Interviewer: What is the starting design, and how does it sit? The target is an SCP2 sterol-binding domain-containing protein from a Thermoplasmatota archaeon, possibly just one domain of it.

Target sequence: MSDEADGREVLERVLEEFKEKMEEDESLRDKMEDFDRDIQVDFESGEQYNLSLDGGDVSDIKDGELEDPDITLTSDAVTLRKLLDGEIGAMEAYAKDKINLDASFTDMLKFKNLL

Starting minibinder, 75 residues: SPELDDELVRLRFDIVISPFSAQVLAKFQRQNLAEGVEAVYNPDGTTTLVVIVKRRHADEVTRHVRELAASDAAQ

Modelled complex:
């Protein structure tokens, strides 16, 4: 369905922009050096994807659900696009329940500081 | 004792954090740890955060508040 494709396409753009920031920003690279996580992304459309971070390297996006992800992000595709375009901040989106993040508090603070 | 660990305690923090950070902290604690969370922005620029938690969660809540305050100060 088009909603499923839209979510994946937005997620691909988010990851491409993250990779670009990693290339440009030494401070970001240093912060990510020890950040190894399996990430679940659940779209409100029902689409589920997963990926991993390993020392700042991002895996390909995989279809489906992980048994025990370190981090689960729940969102719709429009909200992720708005985050990508800078129309809304990550902390605002979280506080207003436009996204949900199931993660340790320390990991959440790391995301806050990255964005 | 185990019975004391389930007692509700009222924690109060007067800290300097951004309004959005206060909202984020309140949501996280309410969803994961707390029975109740209130946050009030004071005229002097501090935020008063009141958290109602089971005693066994009090140390973790305190640690989260301190981590967030330190994080905001570093930004």
């Amino acid at each position: 369905m088009s909603d499923e494709a839209d979510g994946r396409e937005v997620l691909e753009r988010v990851l491409e922009e993250f990779k670009e920031k990693m290339e440009e920003d030494e401070s970001l690279r240093d912060k990510m050096e020890d950040f190894d996580r399996d990430i679940q992304v659940d779209f409100e459309s029902g689409e589920q994807y997963n990926l991993s971070l390993d020392g700042g390297d991002v895996s390909d996006i995989k279809d489906g659900e992980l048994e025990d992800p370190d981090i689960t992000l729940t969102s719709d595709a429009v909200t992720l696009r708005k985050l990508l375009d800078g129309e809304i901040g990550a902390m605002e989106a979280y506080a207003k329940d436009k996204i949900n993040l199931d993660a340790s508090f320390t990991d959440m603070l790391k995301f806050k500081n990255l964005l | 004792s185990p019975e004391l660990d389930d007692e509700l305690v009222r924690l109060r923090f007067d800290i300097v954090i951004s309004p959005f950070s206060a909202q984020v902290l309140a949501k996280f604690q309410r969803q994961n740890l707390a029975e109740g969370v209130e946050a009030v922005y004071n005229p002097d620029g501090t935020t008063t955060l009141v958290v109602i938690v089971k005693r066994r969660h009090a140390d973790e809540v305190t640690r989260h508040v301190r981590e967030l305050a330190a994080s905001d100060a570093a930004q």

Designer: The binder lays its second and third helices against a mostly helical surface. On helix 2, Val24 meets the target's Met91, Tyr94 and Met108, while Lys27 forms a salt bridge with target Asp97. The binder's Leu25, Phe28, His64 and Leu68 gather around target Phe105. At the end of helix 3, Ser71 and Asp72 make polar contacts in the region of target Lys112 and Asn113. All structures and binding effects here are computed, not measured.

Interviewer: What does F20L, on helix 2, do?

Designer: Computed binding goes up, and this mutant becomes the baseline. Phenylalanine rested against target Glu92, whereas leucine also reaches Met91. The smaller, branched side chain may fit this spot more easily than a ring.

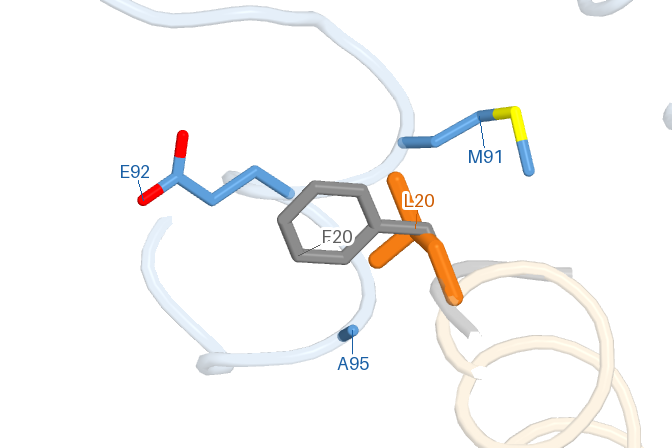
F20L, with the old side chain gray, the new one orange, and target Met91, Glu92 and Ala95 blue. Each close-up shows one of several predicted models, with close polar atoms joined by dashes; the text follows the consensus of the predictions, so the two can differ.

Interviewer: How about L25M, H64I and Q75W together?

Designer: They send computed binding far down, so the baseline stays. Leu25 and His64 both touched target Phe105, and the terminal Gln75 only grazed Lys112 and Asn113. The mutant cannot be placed reliably, so there are no new contacts to show which replacement is responsible.

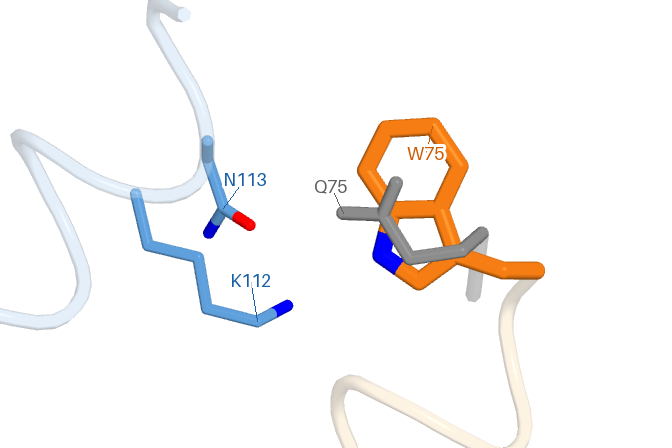
Q75W, laid onto the earlier design's pose, near target Lys112 and Asn113.

Interviewer: And H64N alone, on helix 3?

Designer: Computed binding rises, and Asn64 is kept. Both histidine and asparagine lie against target Phe105, so the contacts don't explain the gain. Perhaps the compact amide is easier to accommodate beside that ring.

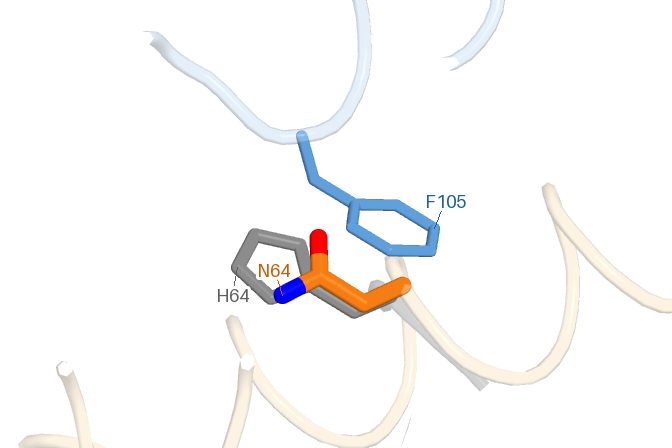
H64N beside target Phe105.

Interviewer: What happens with F28W and L68M?

Designer: Up goes computed binding, and both join the baseline. Trp28 keeps phenylalanine's contacts with target Ser104, Phe105 and Met108 and adds a hydrogen bond to the Ala103 backbone, something its ring NH makes possible. Leu68 was by now touching only target Phe105, while the flexible methionine also reaches Leu109 and Lys112. Binder Ser71 gains a hydrogen bond to Asn113 too. Either replacement, or both, could account for the gain.

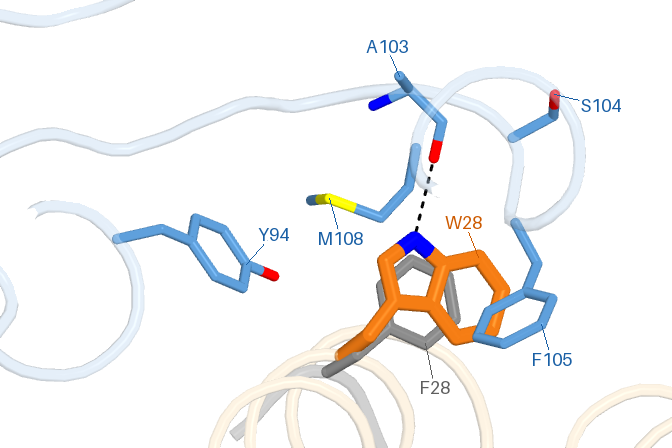
F28W among target Tyr94, Ala103, Ser104, Phe105 and Met108.

Interviewer: What about L25R with Q31E, both on helix 2?

Designer: Computed binding drops sharply, and neither is kept. Leu25 lay against target Phe105, and Gln31 hydrogen-bonded to Asn100, but the mutant has no dependable pose. Putting a charge into the hydrophobic cluster is a plausible cost, though it can't be separated from Q31E.

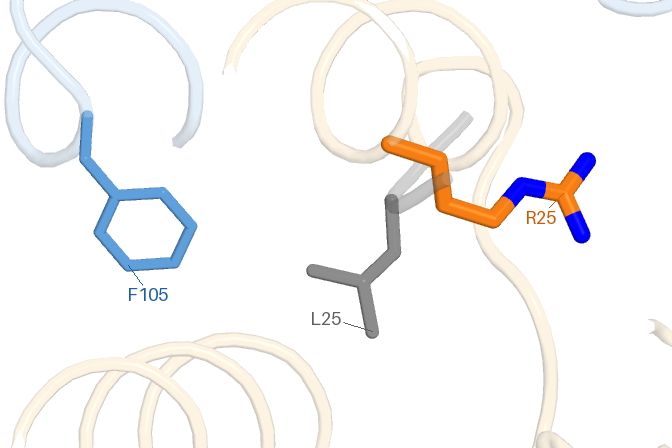
L25R beside target Phe105.

Interviewer: And Q31N?

Designer: Computed binding is essentially unchanged, so Gln31 stays. The shorter amide loses the hydrogen bond to target Asn100 and only brushes that residue and Tyr94. That suggests the bond contributes little.

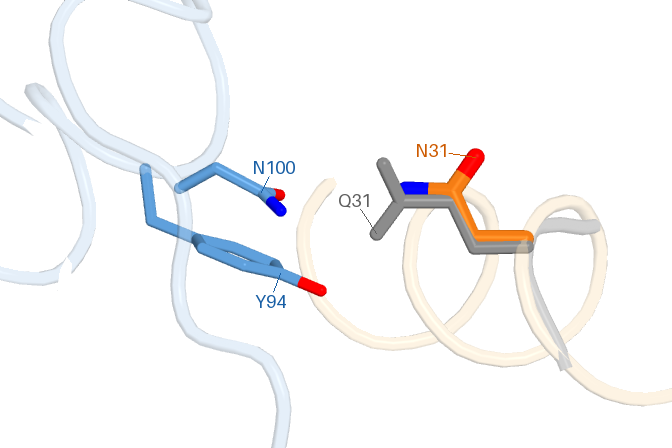
Q31N near target Tyr94 and Asn100.

Interviewer: How do V24L, N64M and S71D fare?

Designer: Computed binding goes down a long way, and the baseline holds. Leu24 keeps valine's contacts with target Met91 and Tyr94 and adds Lys112. Met64 still meets Phe105. Asp71 turns serine's hydrogen bond with Lys112 into a salt bridge and retains the bond to Asn113. Nothing there explains the loss, although the larger side chains at 24 and 64 might fit less comfortably.

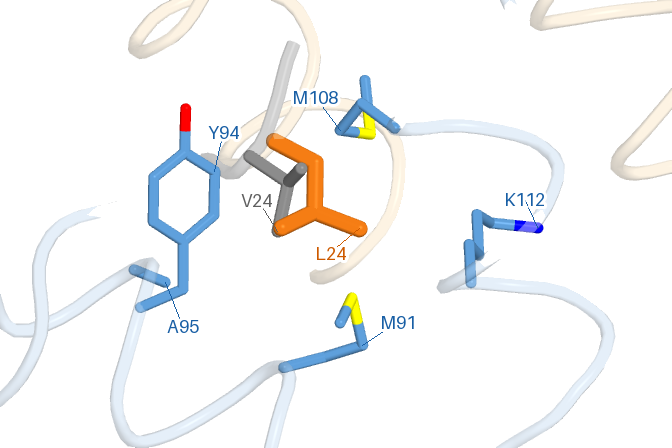
V24L among target Met91, Tyr94, Met108 and Lys112.

Interviewer: What of I15A, V53A and E67L?

Designer: This mutant takes computed binding up, and all three are carried forward. On helix 3, Glu67 only skimmed target Phe105, Thr106 and Leu109, whereas leucine settles against Phe105. Exchanging a charge for a hydrocarbon beside that ring makes chemical sense. Positions 15 and 53 lie on the binder's strands without lasting target contact, but they could act through the fold, so Leu67 can't take sole credit.

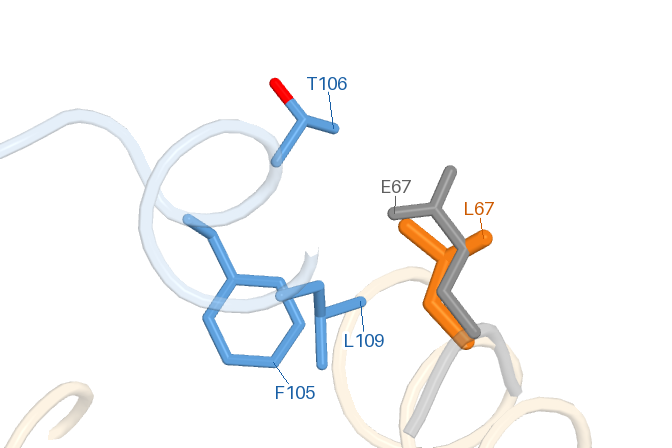
E67L near target Phe105, Thr106 and Leu109.

Interviewer: What does Q31D do?

Designer: It leaves computed binding about level and isn't adopted. Like asparagine, aspartate gives up the hydrogen bond to target Asn100 and makes only glancing contact there and at Tyr94. A negative charge seems tolerable here, which casts more suspicion on L25R in the earlier pair.

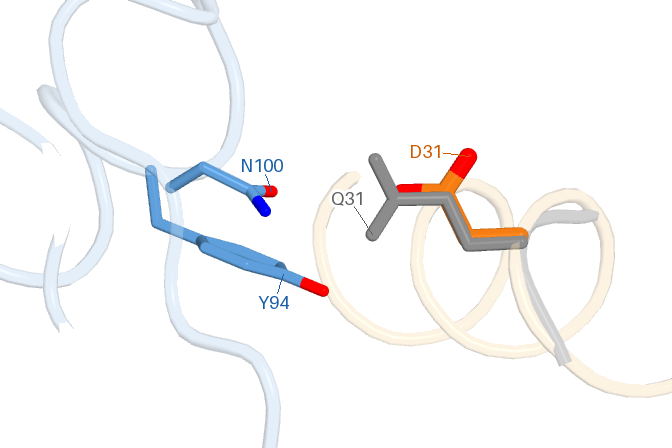
Q31D near target Tyr94 and Asn100.

Interviewer: And the helix 2 neighbours L20Y and S21L?

Designer: Computed binding falls steeply, so both are dropped. Tyr20 touches target Glu92 but loses Met91, much like the original phenylalanine. Ser21 hardly reached the target, but Leu21 presses on Lys112, and that lysine's salt bridge with binder Asp72 disappears. Either bulkier side chain could be the problem.

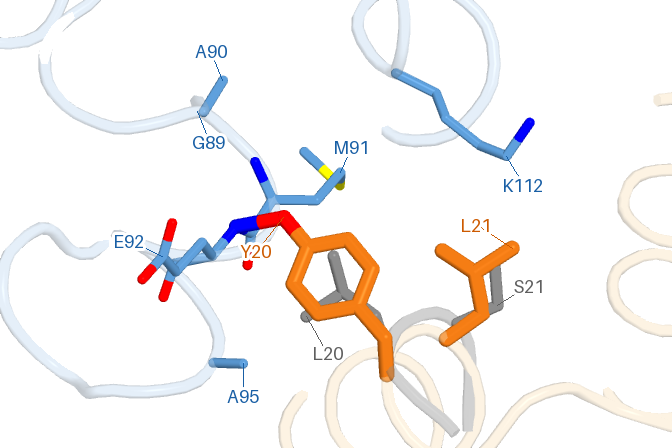
L20Y and S21L with target Met91, Glu92, Ala95 and Lys112.

Interviewer: What about S21R by itself?

Designer: Computed binding goes far down, and Ser21 stays. Arginine gains packing against target Met91 but brings its positive charge close to Lys112, and the bridge from binder Asp72 is lost again. Repulsion probably contributes, and crowding would fit both leucine and arginine.

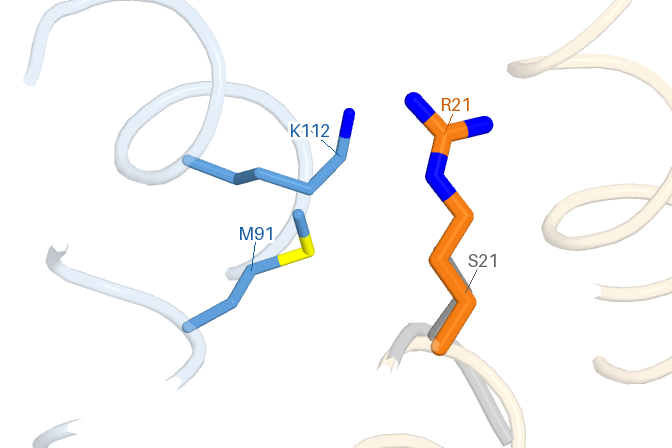
S21R beside target Met91 and Lys112.

Interviewer: How does the mutant with Q23E, W28Y and S71D do?

Designer: Computed binding holds about steady, and so the baseline is unchanged. Position 23 still only grazes target Ala95. Tyr28 preserves tryptophan's packing and hydrogen-bonds to the backbone of Phe105 as well as Ala103, so another polar aromatic appears workable. Asp71 touches Leu109, keeps the bond to Asn113 and pairs with Lys112, while binder Asp72 loses its bridge. One acid may be standing in for the other, though gains and losses could also cancel.

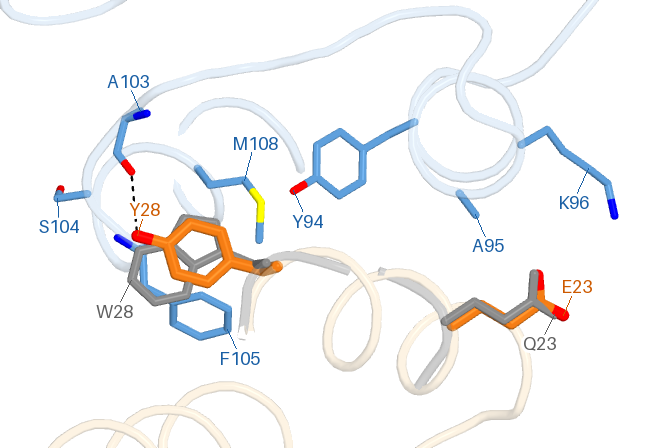
W28Y and Q23E with target Ala95, Ala103, Ser104, Phe105 and Met108.

Interviewer: And V24T, Q31P and N64A?

Designer: There is a large fall in computed binding, and none is kept. The old residues met the target's Met91 patch, Asn100 and Phe105 respectively, but no trustworthy pose emerges for the new ones. Threonine brings a hydroxyl to a hydrophobic site, proline can disrupt a helix, and alanine offers less surface. Any of these could matter.

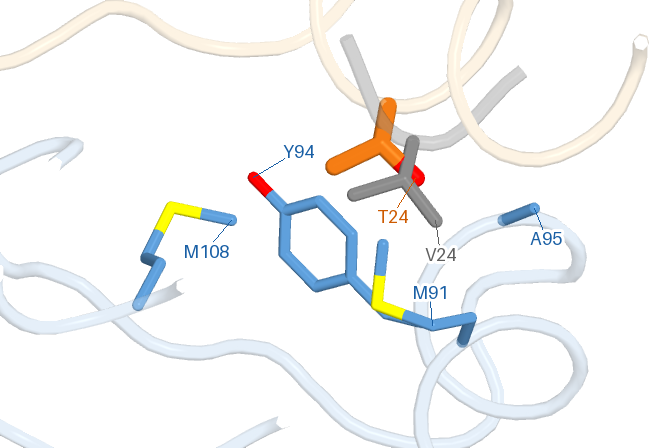
V24T among target Met91, Tyr94, Ala95 and Met108.

Interviewer: What about N64A with Q75M?

Designer: Computed binding goes down, so the baseline stands. Ala64 still touches target Phe105, and Met75 loses glutamine's faint contact with Lys112. These small differences don't identify a cause.

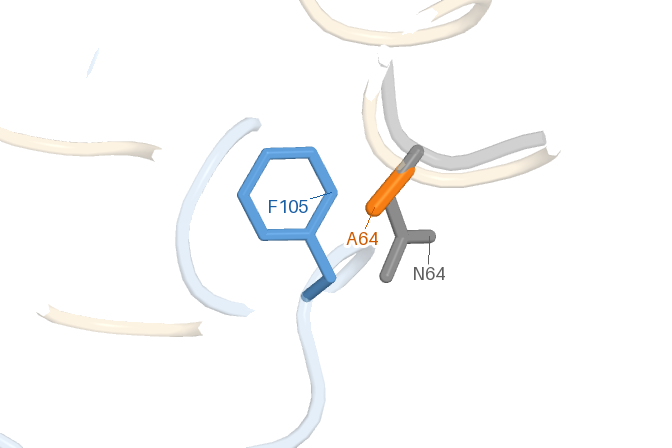
N64A beside target Phe105.

Interviewer: What comes of L20E?

Designer: Computed binding hardly moves, and Leu20 remains. Glutamate keeps the contact with target Met91 and loses Glu92. The position apparently needn't be hydrophobic. What leucine and glutamate share, and both aromatics lacked, is packing against Met91.

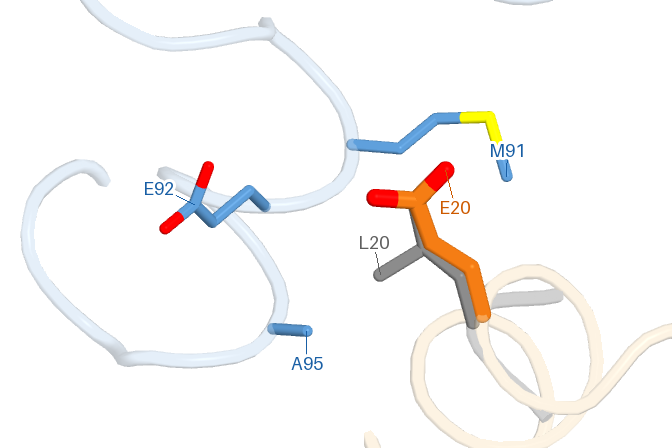
L20E near target Met91, Glu92 and Ala95.

Interviewer: And W28G?

Designer: Computed binding plunges, so tryptophan stays. Glycine loses the packing against target Ser104, Phe105 and Met108 and the bond to Ala103, leaving a faint touch on Tyr94. This single replacement points to Trp28 as an anchor, though glycine may also weaken the helix.

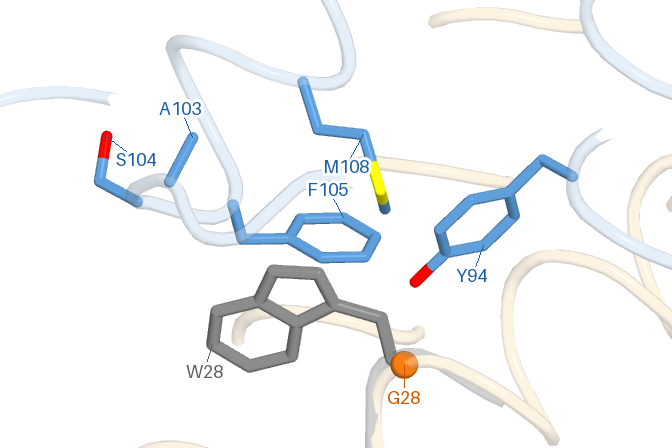
W28G with target Tyr94, Ala103, Ser104, Phe105 and Met108.

Interviewer: How about V24M, W28I and R63N?

Designer: They bring computed binding down heavily and are discarded. Met24 meets the same residues as valine, and position 63, on helix 3, stays clear of the target. Ile28 touches target Tyr94, Phe105 and Met108 but loses Ser104 and the bond to Ala103. The binder shifts, and its Lys27 loses a hydrogen bond to Asn100. Hydrophobicity alone may be insufficient at 28, though extra bulk at 24 could also move the helix.

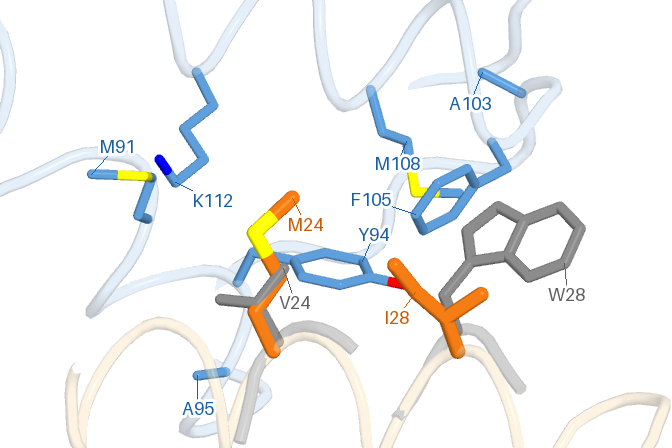
V24M and W28I among target Met91, Tyr94, Ala103, Phe105 and Met108.

Interviewer: What do V24F and N64I give?

Designer: Lower computed binding, so neither is adopted. Phe24 adds target Phe105 to valine's contacts, and Ile64 still touches that ring. Binder Ser71 gains packing on Leu109 and Gln75 a hydrogen bond to Asn113, but Asp72 loses its bridge to Lys112. The added contacts may come at the price of a poorer overall fit.

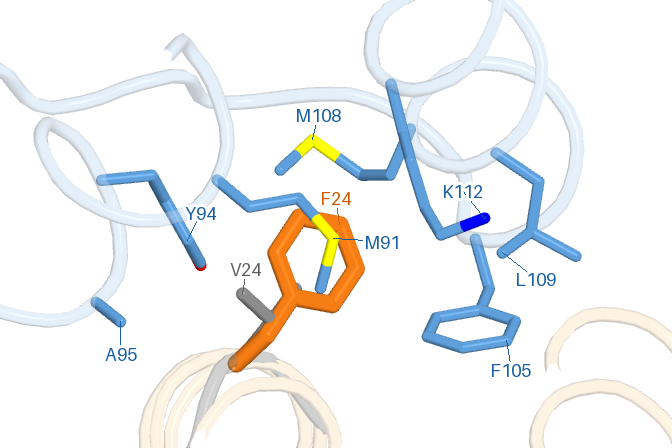
V24F among target Met91, Tyr94, Phe105 and Met108.

Interviewer: Which design comes out best overall?

Designer: The one carrying I15A, F20L, F28W, V53A, H64N, E67L and L68M. Its computed binding is far above the start's, and its interface is predicted with confidence.

Final sequence: SPELDDELVRLRFDAVISPLSAQVLAKWQRQNLAEGVEAVYNPDGTTTLVVIAKRRHADEVTRNVRLMAASDAAQ

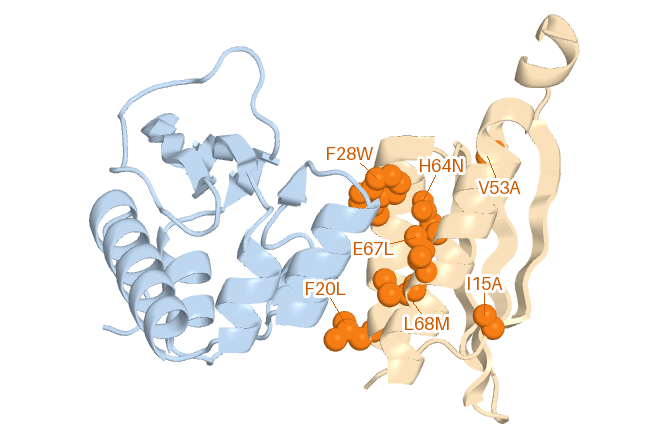
The whole final complex, with the target pale blue, the binder pale orange and the side chains that differ from the start as orange spheres.

Interviewer: So what does this target want from a binder?

Designer: The predictions favor surrounding target Phe105 with Leu25, Trp28, Leu67 and Met68, plus a compact asparagine at 64. Position 28 does best with a large aromatic that can hydrogen-bond to the target backbone. Valine suits 24, against target Met91, Tyr94 and Met108. Every mutant altering it fared worse, though each carried other replacements. Position 20 favors a nonaromatic side chain that reaches Met91.

Around that core, the favored design keeps Lys27 paired with target Asp97, and Ser71 and an acid near target Lys112 and Asn113. Position 31 tolerates shorter polar residues. The predictions argue against stripping the side chain from 28 or putting arginine at 21 and, less certainly, against other bulk at 21, a charge at 25 or proline within helix 2.